# Reading a minibinder interface on a response regulator

## The starting design

The starting design is a 70-residue minibinder with two helices and three strands. Its target comes from a Rhizobiaceae response regulator with CheY-like receiver, AAA-type ATPase and DNA-binding domains.

Target: MLTNVTRRRLATEAMNQRVMIVEDEFLIALDVAETIEAMGLKVAGFANARKHALALAAYADIALVDVNLSDGRTGPEIGRELAEQYGITVVFMTGNPDDVEAGVKGSLGVLTKPVMPDVVEKTIDYAVANRLGGMAIVPRELKVFPQNH

Starting binder: MSRRELIERLIRRFRRVARNFAREHEDLGVYRIRAEELPNGRVRLKVLDRDGDVVAVFTLTEEELRRIAR

Predicted structure:
Amino acid sequence: MLTNVTRRRLATEAMNQRVMIVEDEFLIALDVAETIEAMGLKVAGFANARKHALALAAYADIALVDVNLSDGRTGPEIGRELAEQYGITVVFMTGNPDDVEAGVKGSLGVLTKPVMPDVVEKTIDYAVANRLGGMAIVPRELKVFPQNH
Amino acid sequence: MSRRELIERLIRRFRRVARNFAREHEDLGVYRIRAEELPNGRVRLKVLDRDGDVVAVFTLTEEELRRIAR
């Protein structure tokens, strides 16, 4: 059972979570950022290549990562690096979820594009809960990878 | 809405969300965005940090720009 002090700390930490968006389509990235801001959470920044994602990694807790980026199909490797080296909770976005069928070690799961604002919101709530040991419903749209137990 | 007006609307939307970036990333400075019209009717957007280094580059088609107006 969580105490009132612990419950308040978890709520404060949830509001301080910072989301990086690794995406090469600007309108998608902007729409996602606006959704995150409307949730009262923080956007760590935009990146559309590995170098830029790594530059933001020290400022992010969660990352939404497109599998296909302007420099090729580099998203899975970027996501692995963010998760393994920086402890970032990674969720992929892809037009074809079979591209990450075996899962990427250290990632939470994958969403199939187009990703609607309510799905972004539910997924981020789940990612926050996953990071903080809280409870949240797994969105039906999120294919969860079997490493987070 | 003209292409220039669409670009300005897009930049205003970016700047609204980027205000939170600046507050969280004092060491990276205030992000700026610049638009460059391309000969083929596309628009290139460059996101720059305080030092003028490019941290993201996006290219939008005319159709993508028109979706901003909706």
């Amino acid at each position: 059972m969580l105490t009132n002090v612990t419950r308040r700390r978890l709520a404060t930490e949830a509001m301080n979570q910072r989301v990086m968006i690794v995406e090469d389509e600007f309108l998608i990235a902007l729409d996602v950022a606006e959704t995150i801001e409307a949730m009262g959470l923080k956007v760590a920044g935009f990146a559309n290549a590995r170098k830029h994602a790594l530059a933001l990694a020290a400022y992010a807790d969660i990352a939404l990562v497109d599998v296909n980026l302007s420099d090729g199909r580099t998203g899975p490797e970027i996501g692995r690096e963010l998760a393994e080296q920086y402890g970032i909770t990674v969720v992929f976005m892809t037009g074809n979820p079979d591209d990450v069928e075996a899962g990427v070690k250290g990632s939470l799961g994958v969403l199939t594009k187009p990703v609607m604002p309510d799905v972004v919101e539910k997924t981020i709530d789940y990612a926050v809960a996953n990071r903080l040991g809280g409870m949240a419903i797994v969105p039906r749209e999120l294919k969860v990878f079997p490493q987070n137990h | 809405m003209s292409r220039r007006e669409l670009i300005e609307r897009l930049i205003r939307r970016f700047r609204r969300v980027a205000r939170n970036f600046a507050r969280e990333h004092e060491d990276l400075g205030v992000y700026r965005i610049r638009a460059e019209e391309l000969p083929n009717g596309r628009v290139r957007l460059k996101v720059l940090d305080r030092d003028g280094d490019v941290v993201a580059v996006f290219t939008l088609t005319e159709e993508e720009l028109r979706r901003i107006a909706r």

Nothing here was measured: both the structures and the outcomes are computed. Target residues are labelled as such, and all others belong to the binder.

Helix 1 lies against a target helix, where Arg13 forms salt bridges with target Asp31 and Glu34. In the following loop, Phe21 rests on target Val43, Gly45 and Phe46, while His25 and Leu28 reach target Tyr59. The backbone of strand 3 hydrogen-bonds to target Asn48 and His52. Leu10, Phe14, Ile33, Leu45 and Phe58 gather around target Phe26, and Leu60 and Ile68 cover target Leu27.

Each trial alters the working design, the best so far, and is compared with it.

## Helix 1 and the strands

In trial 1, p.Leu10Arg + p.Val17Pro + p.Val55Pro is predicted to impair binding severely. No reliable complex emerges. Leu10 had packed on target Phe26, Val17 on target Ala33 and Glu34, and the Val55 backbone had bonded to target His52. Proline lacks an amide hydrogen and may disrupt both helix and strand, while arginine brings charge to a nonpolar contact.

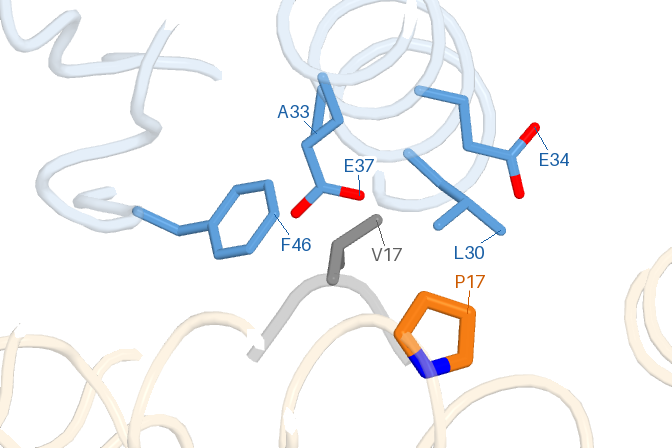
The site of p.Val17Pro near target Ala33, Glu34 and Glu37, with the old side chain gray, the new one orange and target residues blue. Dashes in these pictures mark polar contacts in a single prediction; only those that persist from model to model count as bonds in the text.

Trial 2, p.Leu10Val + p.Leu45Ile + p.Ile68Ser, leaves predicted binding about the same. Val10 and Ile45 still meet target Phe26, and Ser68 touches it in place of target Leu27, which Arg67 now covers. This patch seems to tolerate modest reshaping, but the starting design stays.

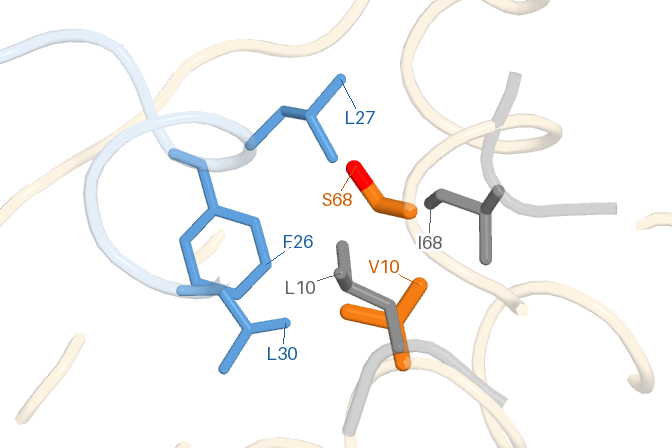
p.Ile68Ser and p.Leu10Val beside target Phe26, Leu27 and Leu30.

Trial 3 makes p.Ile33Met + p.Ala56Gln and is predicted to improve binding greatly. Met33 keeps the contact with target Phe26. Ala56 only grazed the target, whereas Gln56 hydrogen-bonds to the backbone of target Phe46 and Asn48 and to target His52. An amide can both donate and accept hydrogen bonds, which plausibly suits this polar site, though neither change is tested alone. Both enter the working design.

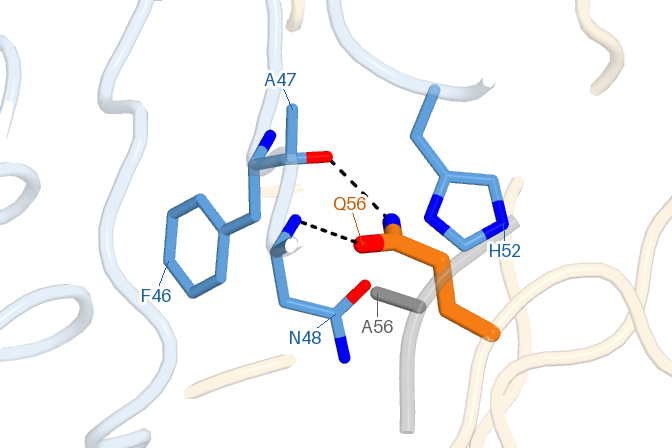
p.Ala56Gln among target Phe46, Ala47, Asn48 and His52.

With p.Leu10Trp + p.Phe14Val + p.Arg23Val + p.Phe58Met, trial 4 is predicted to impair binding sharply. The binder finds no dependable placement. Phe14 and Phe58 had both packed on target Phe26 and Phe46, so losing their rings may hollow out the interface. Tryptophan may also crowd the site of Leu10, now against target Leu27. Arg23 had no stable contact.

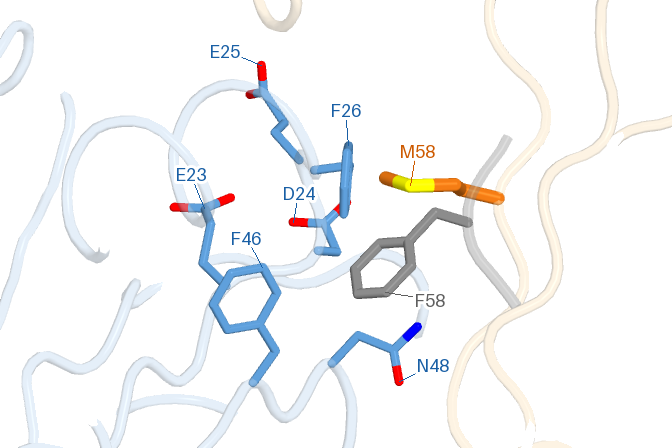
p.Phe58Met laid onto the earlier design's pose, near target Asp24, Phe26, Phe46 and Asn48.

## The loop after helix 1 and the interface rim

Trial 5, p.Arg23Ile + p.Asp27Tyr, is predicted to impair binding greatly. Ile23 gains packing on target Leu56 and Tyr59, but Tyr27 merely rests on target Tyr59, to which Asp27 had hydrogen-bonded. Gln56 also loses its bond to the backbone of target Asn48. The added nonpolar contact apparently does not repay these losses.

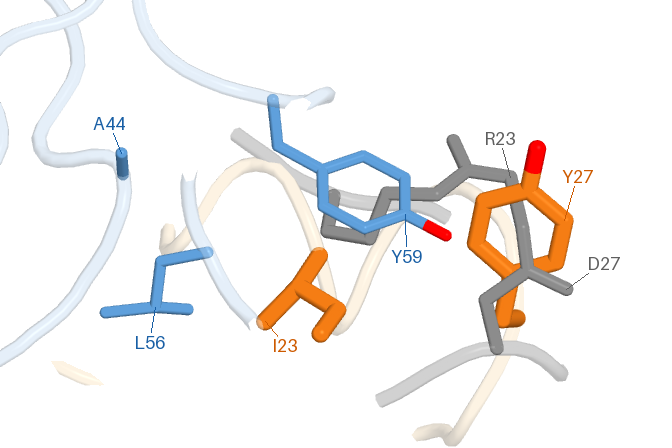
p.Arg23Ile and p.Asp27Tyr near target Ala44, Leu56 and Tyr59.

For p.Arg23Phe + p.Glu64Met in trial 6, the prediction is heavily impaired binding. Phe23, like the arginine, makes no lasting contact. Met64 removes a like-charge pairing with target Glu25 and packs there, yet Asp27 loses its bond to target Tyr59 and Leu60 leaves target Leu27. Every replacement of Arg23 so far has been hydrophobic and has accompanied a loss, so an indirect effect on the loop is possible.

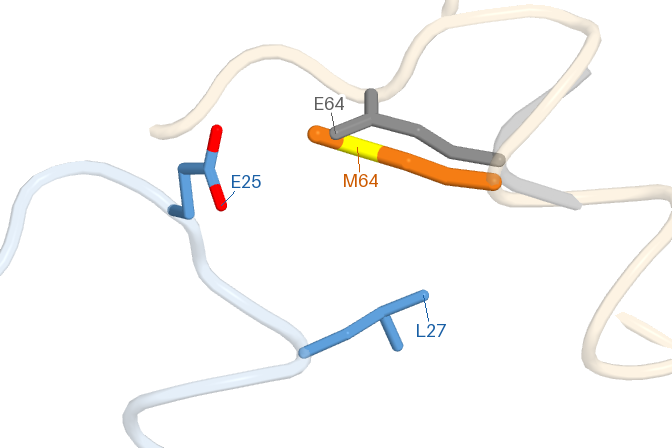
p.Glu64Met beside target Glu25 and Leu27.

Trial 7 introduces p.Tyr31Trp + p.Ile68Thr, a pair predicted to improve binding. Tyr31 had no consistent contact, while the larger Trp31 reaches target Leu56. Thr68 retains the packing on target Leu27. Extra nonpolar coverage is a plausible reason, and both changes are carried forward.

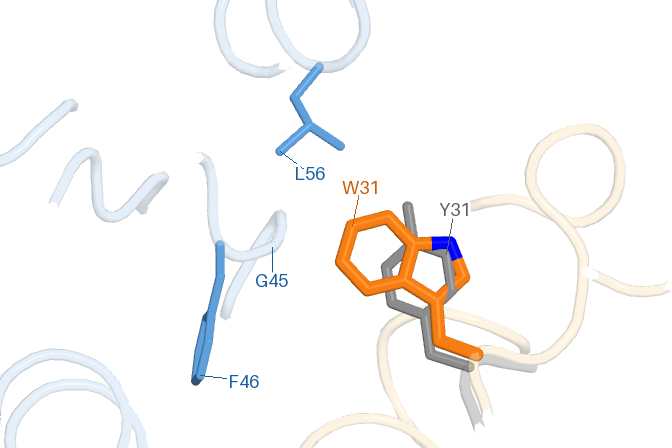
p.Tyr31Trp with target Gly45, Phe46 and Leu56.

In trial 8, p.Glu24Asp + p.His25Leu + p.Val47Phe + p.Phe58Tyr makes little difference to predicted binding. Asp24 gives up the salt bridge to target Lys42, and Leu25 loses the histidine's contacts with target Ala44 and Tyr59. Phe47 newly reaches target Phe26, which Tyr58 still touches despite leaving target Phe46. Gains and losses may cancel, and the working design is unchanged.

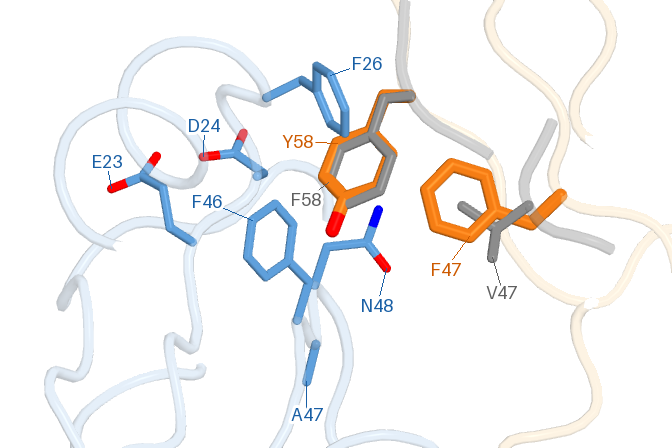
p.Phe58Tyr and p.Val47Phe near target Asp24, Phe26, Phe46 and Asn48.

Trial 9, p.Arg15Ala + p.Ala22Pro + p.Glu24Asp, is predicted to improve binding. Position 15 stays off the target, and Asp24 again forgoes the bridge to target Lys42. Unlike the alanine, Pro22 packs on target Leu56 and Tyr59, and Leu28 gains contact with target His52, Ala55 and Leu56. Proline restricts the backbone and may hold this loop in a useful shape. All three changes are kept.

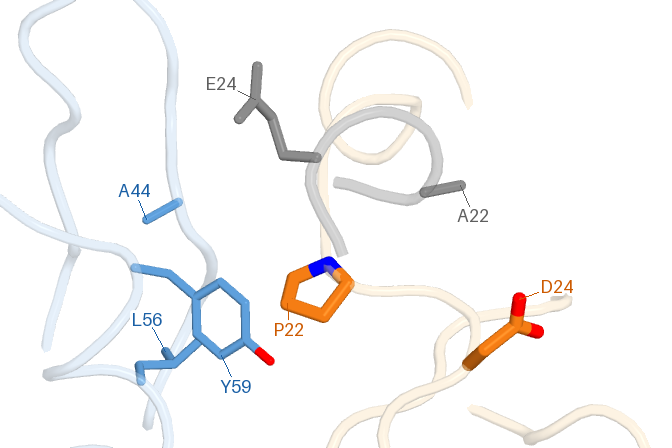
p.Ala22Pro and p.Glu24Asp near target Ala44, Leu56 and Tyr59, with the old binder laid onto the new pose.

The changes of trial 10, p.Leu10Asp + p.Phe21Ile + p.Asp27Ser + p.Leu60Ile, are predicted to impair binding severely. Ile21 keeps target Val43 and Phe46 but loses target Ala44 and Gly45, perhaps because a branched chain covers this backbone less well than a flat ring. Asp10 sets a charge against target Leu27. Ser27 loses only a faint contact, and Ile60 packs much as leucine did.

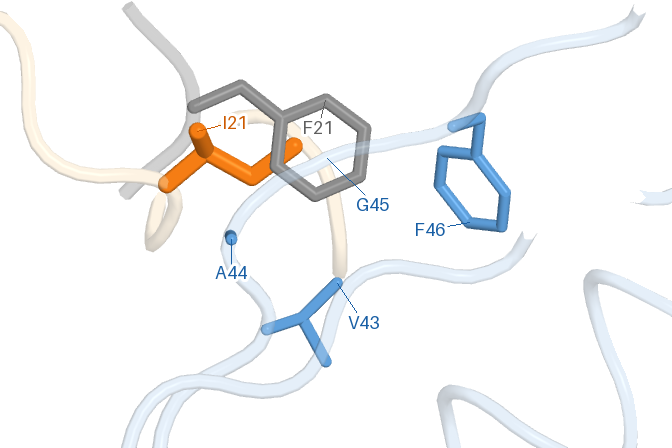
p.Phe21Ile over target Val43, Ala44, Gly45 and Phe46.

Trial 11 combines p.His25Met + p.Trp31Asp + p.Glu64Ala + p.Arg70Gln and is predicted to improve binding. His25 touched only target Tyr59, while the flexible Met25 also reaches target Ala55 and Leu56. Asp24 now hydrogen-bonds to target Tyr59, and Ala64 removes the like charge near target Glu25. Trp31 had already lost its contact, and neither Asp31 nor position 70 engages the target. Better loop packing and less repulsion may both contribute, and all four changes join the working design.

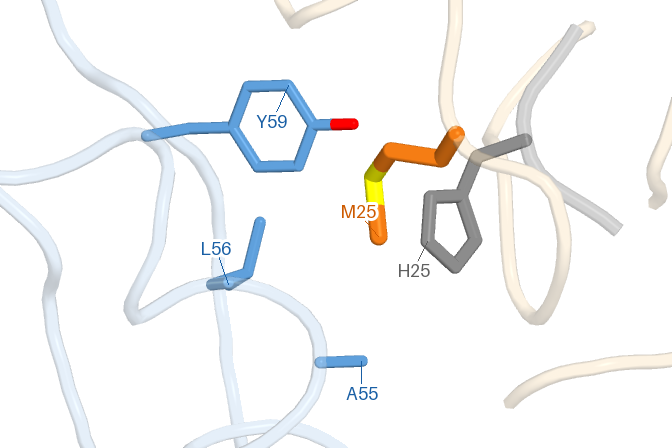
p.His25Met against target Ala55, Leu56 and Tyr59.

## Strand 3 and the surrounding contacts

Trial 12, p.Asp27Glu + p.Met33Val + p.Gln56Leu, is predicted to impair binding greatly. Leu56 packs on target Phe46 and Ala47 but cannot form the glutamine's hydrogen bonds. The shorter Val33 loses target Phe26, and Glu27 loses a slight touch on target Ala55. Both positions altered in trial 3 change again, so their contributions remain entangled.

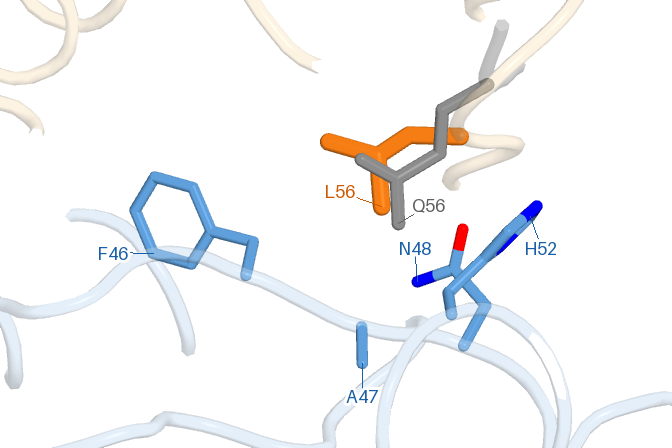
p.Gln56Leu among target Phe46, Ala47, Asn48 and His52.

In trial 13, p.Phe21Tyr + p.Gln56Arg + p.Phe58Met + p.Ala64Arg is predicted to impair binding drastically. No trustworthy pose remains. Tyrosine adds a hydroxyl where Phe21 lay against target Val43 through Phe46, arginine may be too long for the Gln56 site, and Met58 removes a ring from target Phe26 and Phe46. Ala64 had only brushed target Leu27. The cause cannot be assigned to one change.

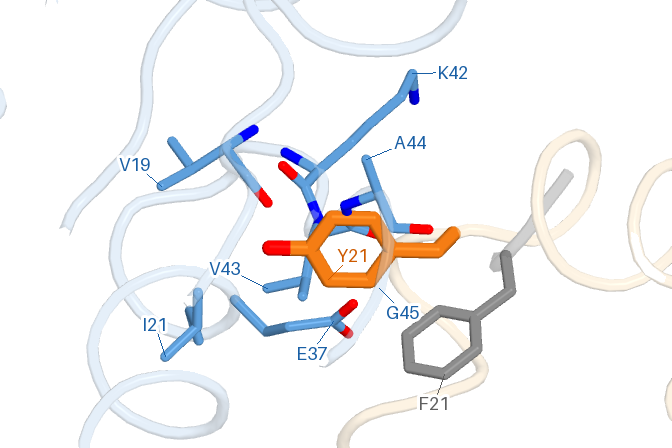
p.Phe21Tyr laid onto the earlier design's pose, near target Glu37, Lys42, Val43, Ala44 and Gly45.

Trial 14 tests p.Arg13Ile + p.Phe58Tyr, with strongly impaired binding predicted. Ile13 loses the salt bridges to target Asp31 and Glu34 and hardly reaches target Leu30. The binder shifts, leaving Tyr58 on target Phe26 alone. Because Tyr58 was tolerated in trial 8, suspicion falls on the lost arginine, although the neighboring residues differed there.

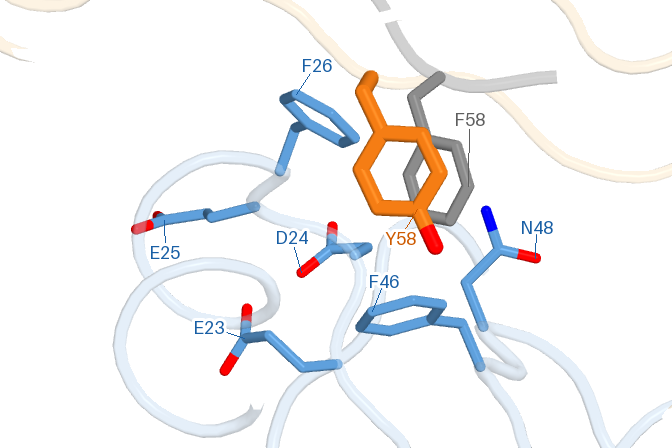
p.Phe58Tyr near target Asp24, Phe26, Phe46 and Asn48.

With p.Leu10Arg + p.Arg13Glu + p.Gln56Trp, trial 15 is predicted to impair binding severely. The complex has no well-defined arrangement. Glu13 would face the acidic target Asp31 and Glu34, probably turning attraction into repulsion. Arg10 puts charge where leucine met target Leu27, and Trp56 replaces the hydrogen-bonding amide with a bulky ring.

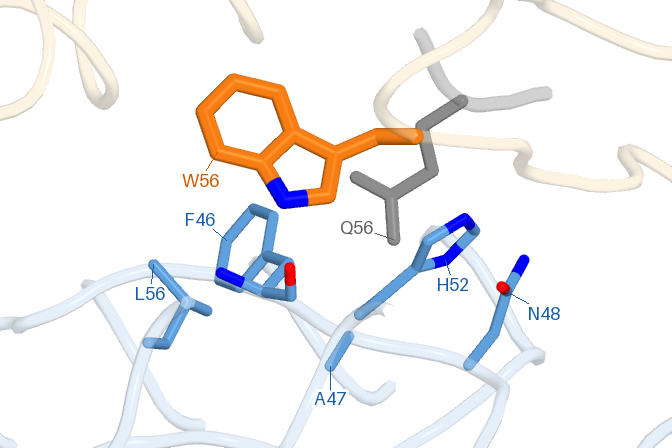
p.Gln56Trp near target Phe46, Asn48, His52 and Leu56.

Trial 16, p.Leu10Lys + p.Phe21Met + p.Met25Leu + p.Leu60Met, is predicted to impair binding substantially. Lys10 and Met60 keep their partners, but Met21 loses target Ala44. Leu25 loses target Ala55, Leu56 and Tyr59, and Asp24 no longer bonds to that tyrosine. Leucine also failed to engage here in trial 8, suggesting that shape and reach matter beyond hydrophobicity.

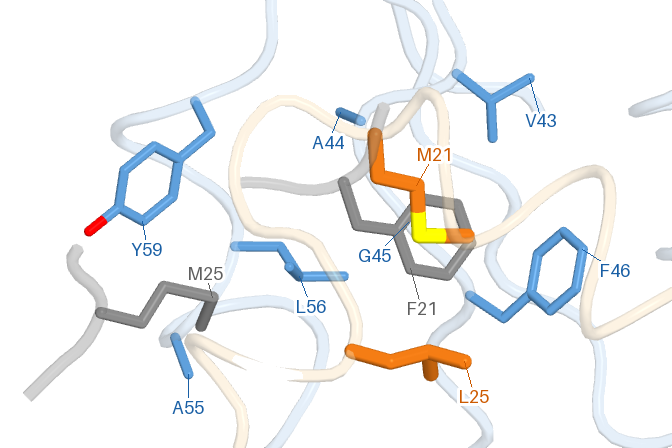
p.Phe21Met and p.Met25Leu with target Val43 through Phe46, Ala55, Leu56 and Tyr59.

For p.Met25Ile + p.Gln56Asp + p.Phe58Tyr in trial 17, the prediction is greatly impaired binding. Ile25 retains only target Tyr59. Asp56 bonds to target His52 but loses the bonds to target Phe46 and Asn48, plausibly because it is shorter and its side chain cannot donate. Tyr58 again leaves target Phe46.

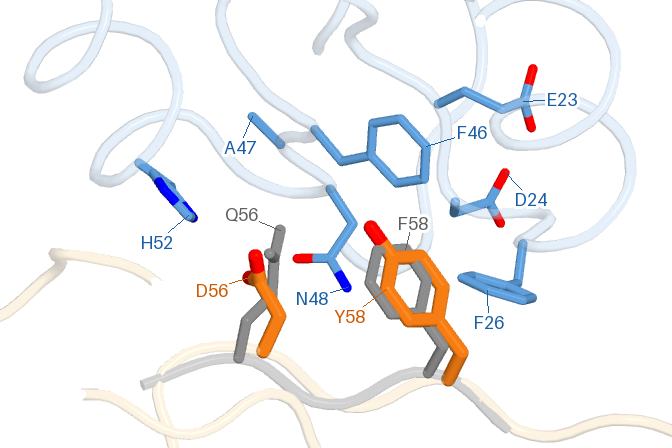
p.Phe58Tyr and p.Gln56Asp near target Phe26, Phe46, Asn48 and His52.

## What the target wants

The best design is that of trial 11, which accumulates the changes of trials 3, 7, 9 and 11. It is predicted to bind far better than the start, with a confidently modelled interface.

Final binder: MSRRELIERLIRRFARVARNFPRDMEDLGVDRMRAEELPNGRVRLKVLDRDGDVVQVFTLTEEALRRTAQ

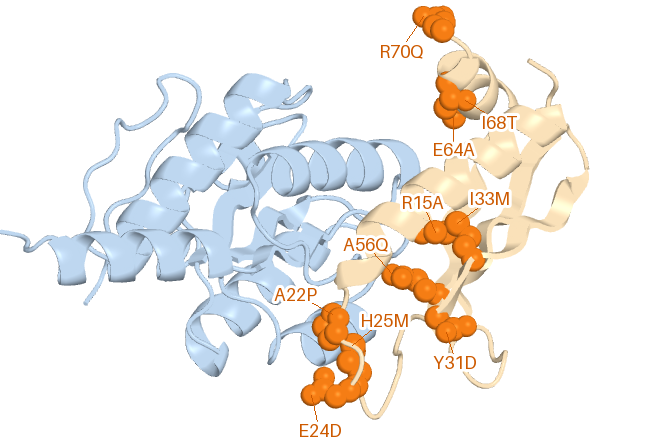
The whole final complex, with the target pale blue, the binder pale orange and side chains that differ from the start as orange spheres.

Since changes always came in groups, each preference is an inference. The predictions favor a hydrophobic center over target Phe26, Leu27 and Phe46, built from Phe14 and Phe58 and supported by Leu10, Met33, Leu45 and Leu60. They favor the flat ring of Phe21 across target Val43 through Phe46, and a loop whose Pro22, Asp24 and Met25 meet target Tyr59, with the methionine extending to target Ala55 and Leu56.

On the polar side, they favor positive Arg13 opposite target Asp31 and Glu34, and the Gln56 amide at target Phe46, Asn48 and His52, flanked by backbone hydrogen bonds from Val55 and Val57. A small, neutral residue at 64 avoids like charge near target Glu25.

The predictions argue against proline within helix 1 or strand 3, charge or great bulk at 10, hydrophobic residues at 23, branched side chains at 25, and giving up Arg13, Gln56 or the aromatic rings at 14, 21 and 58.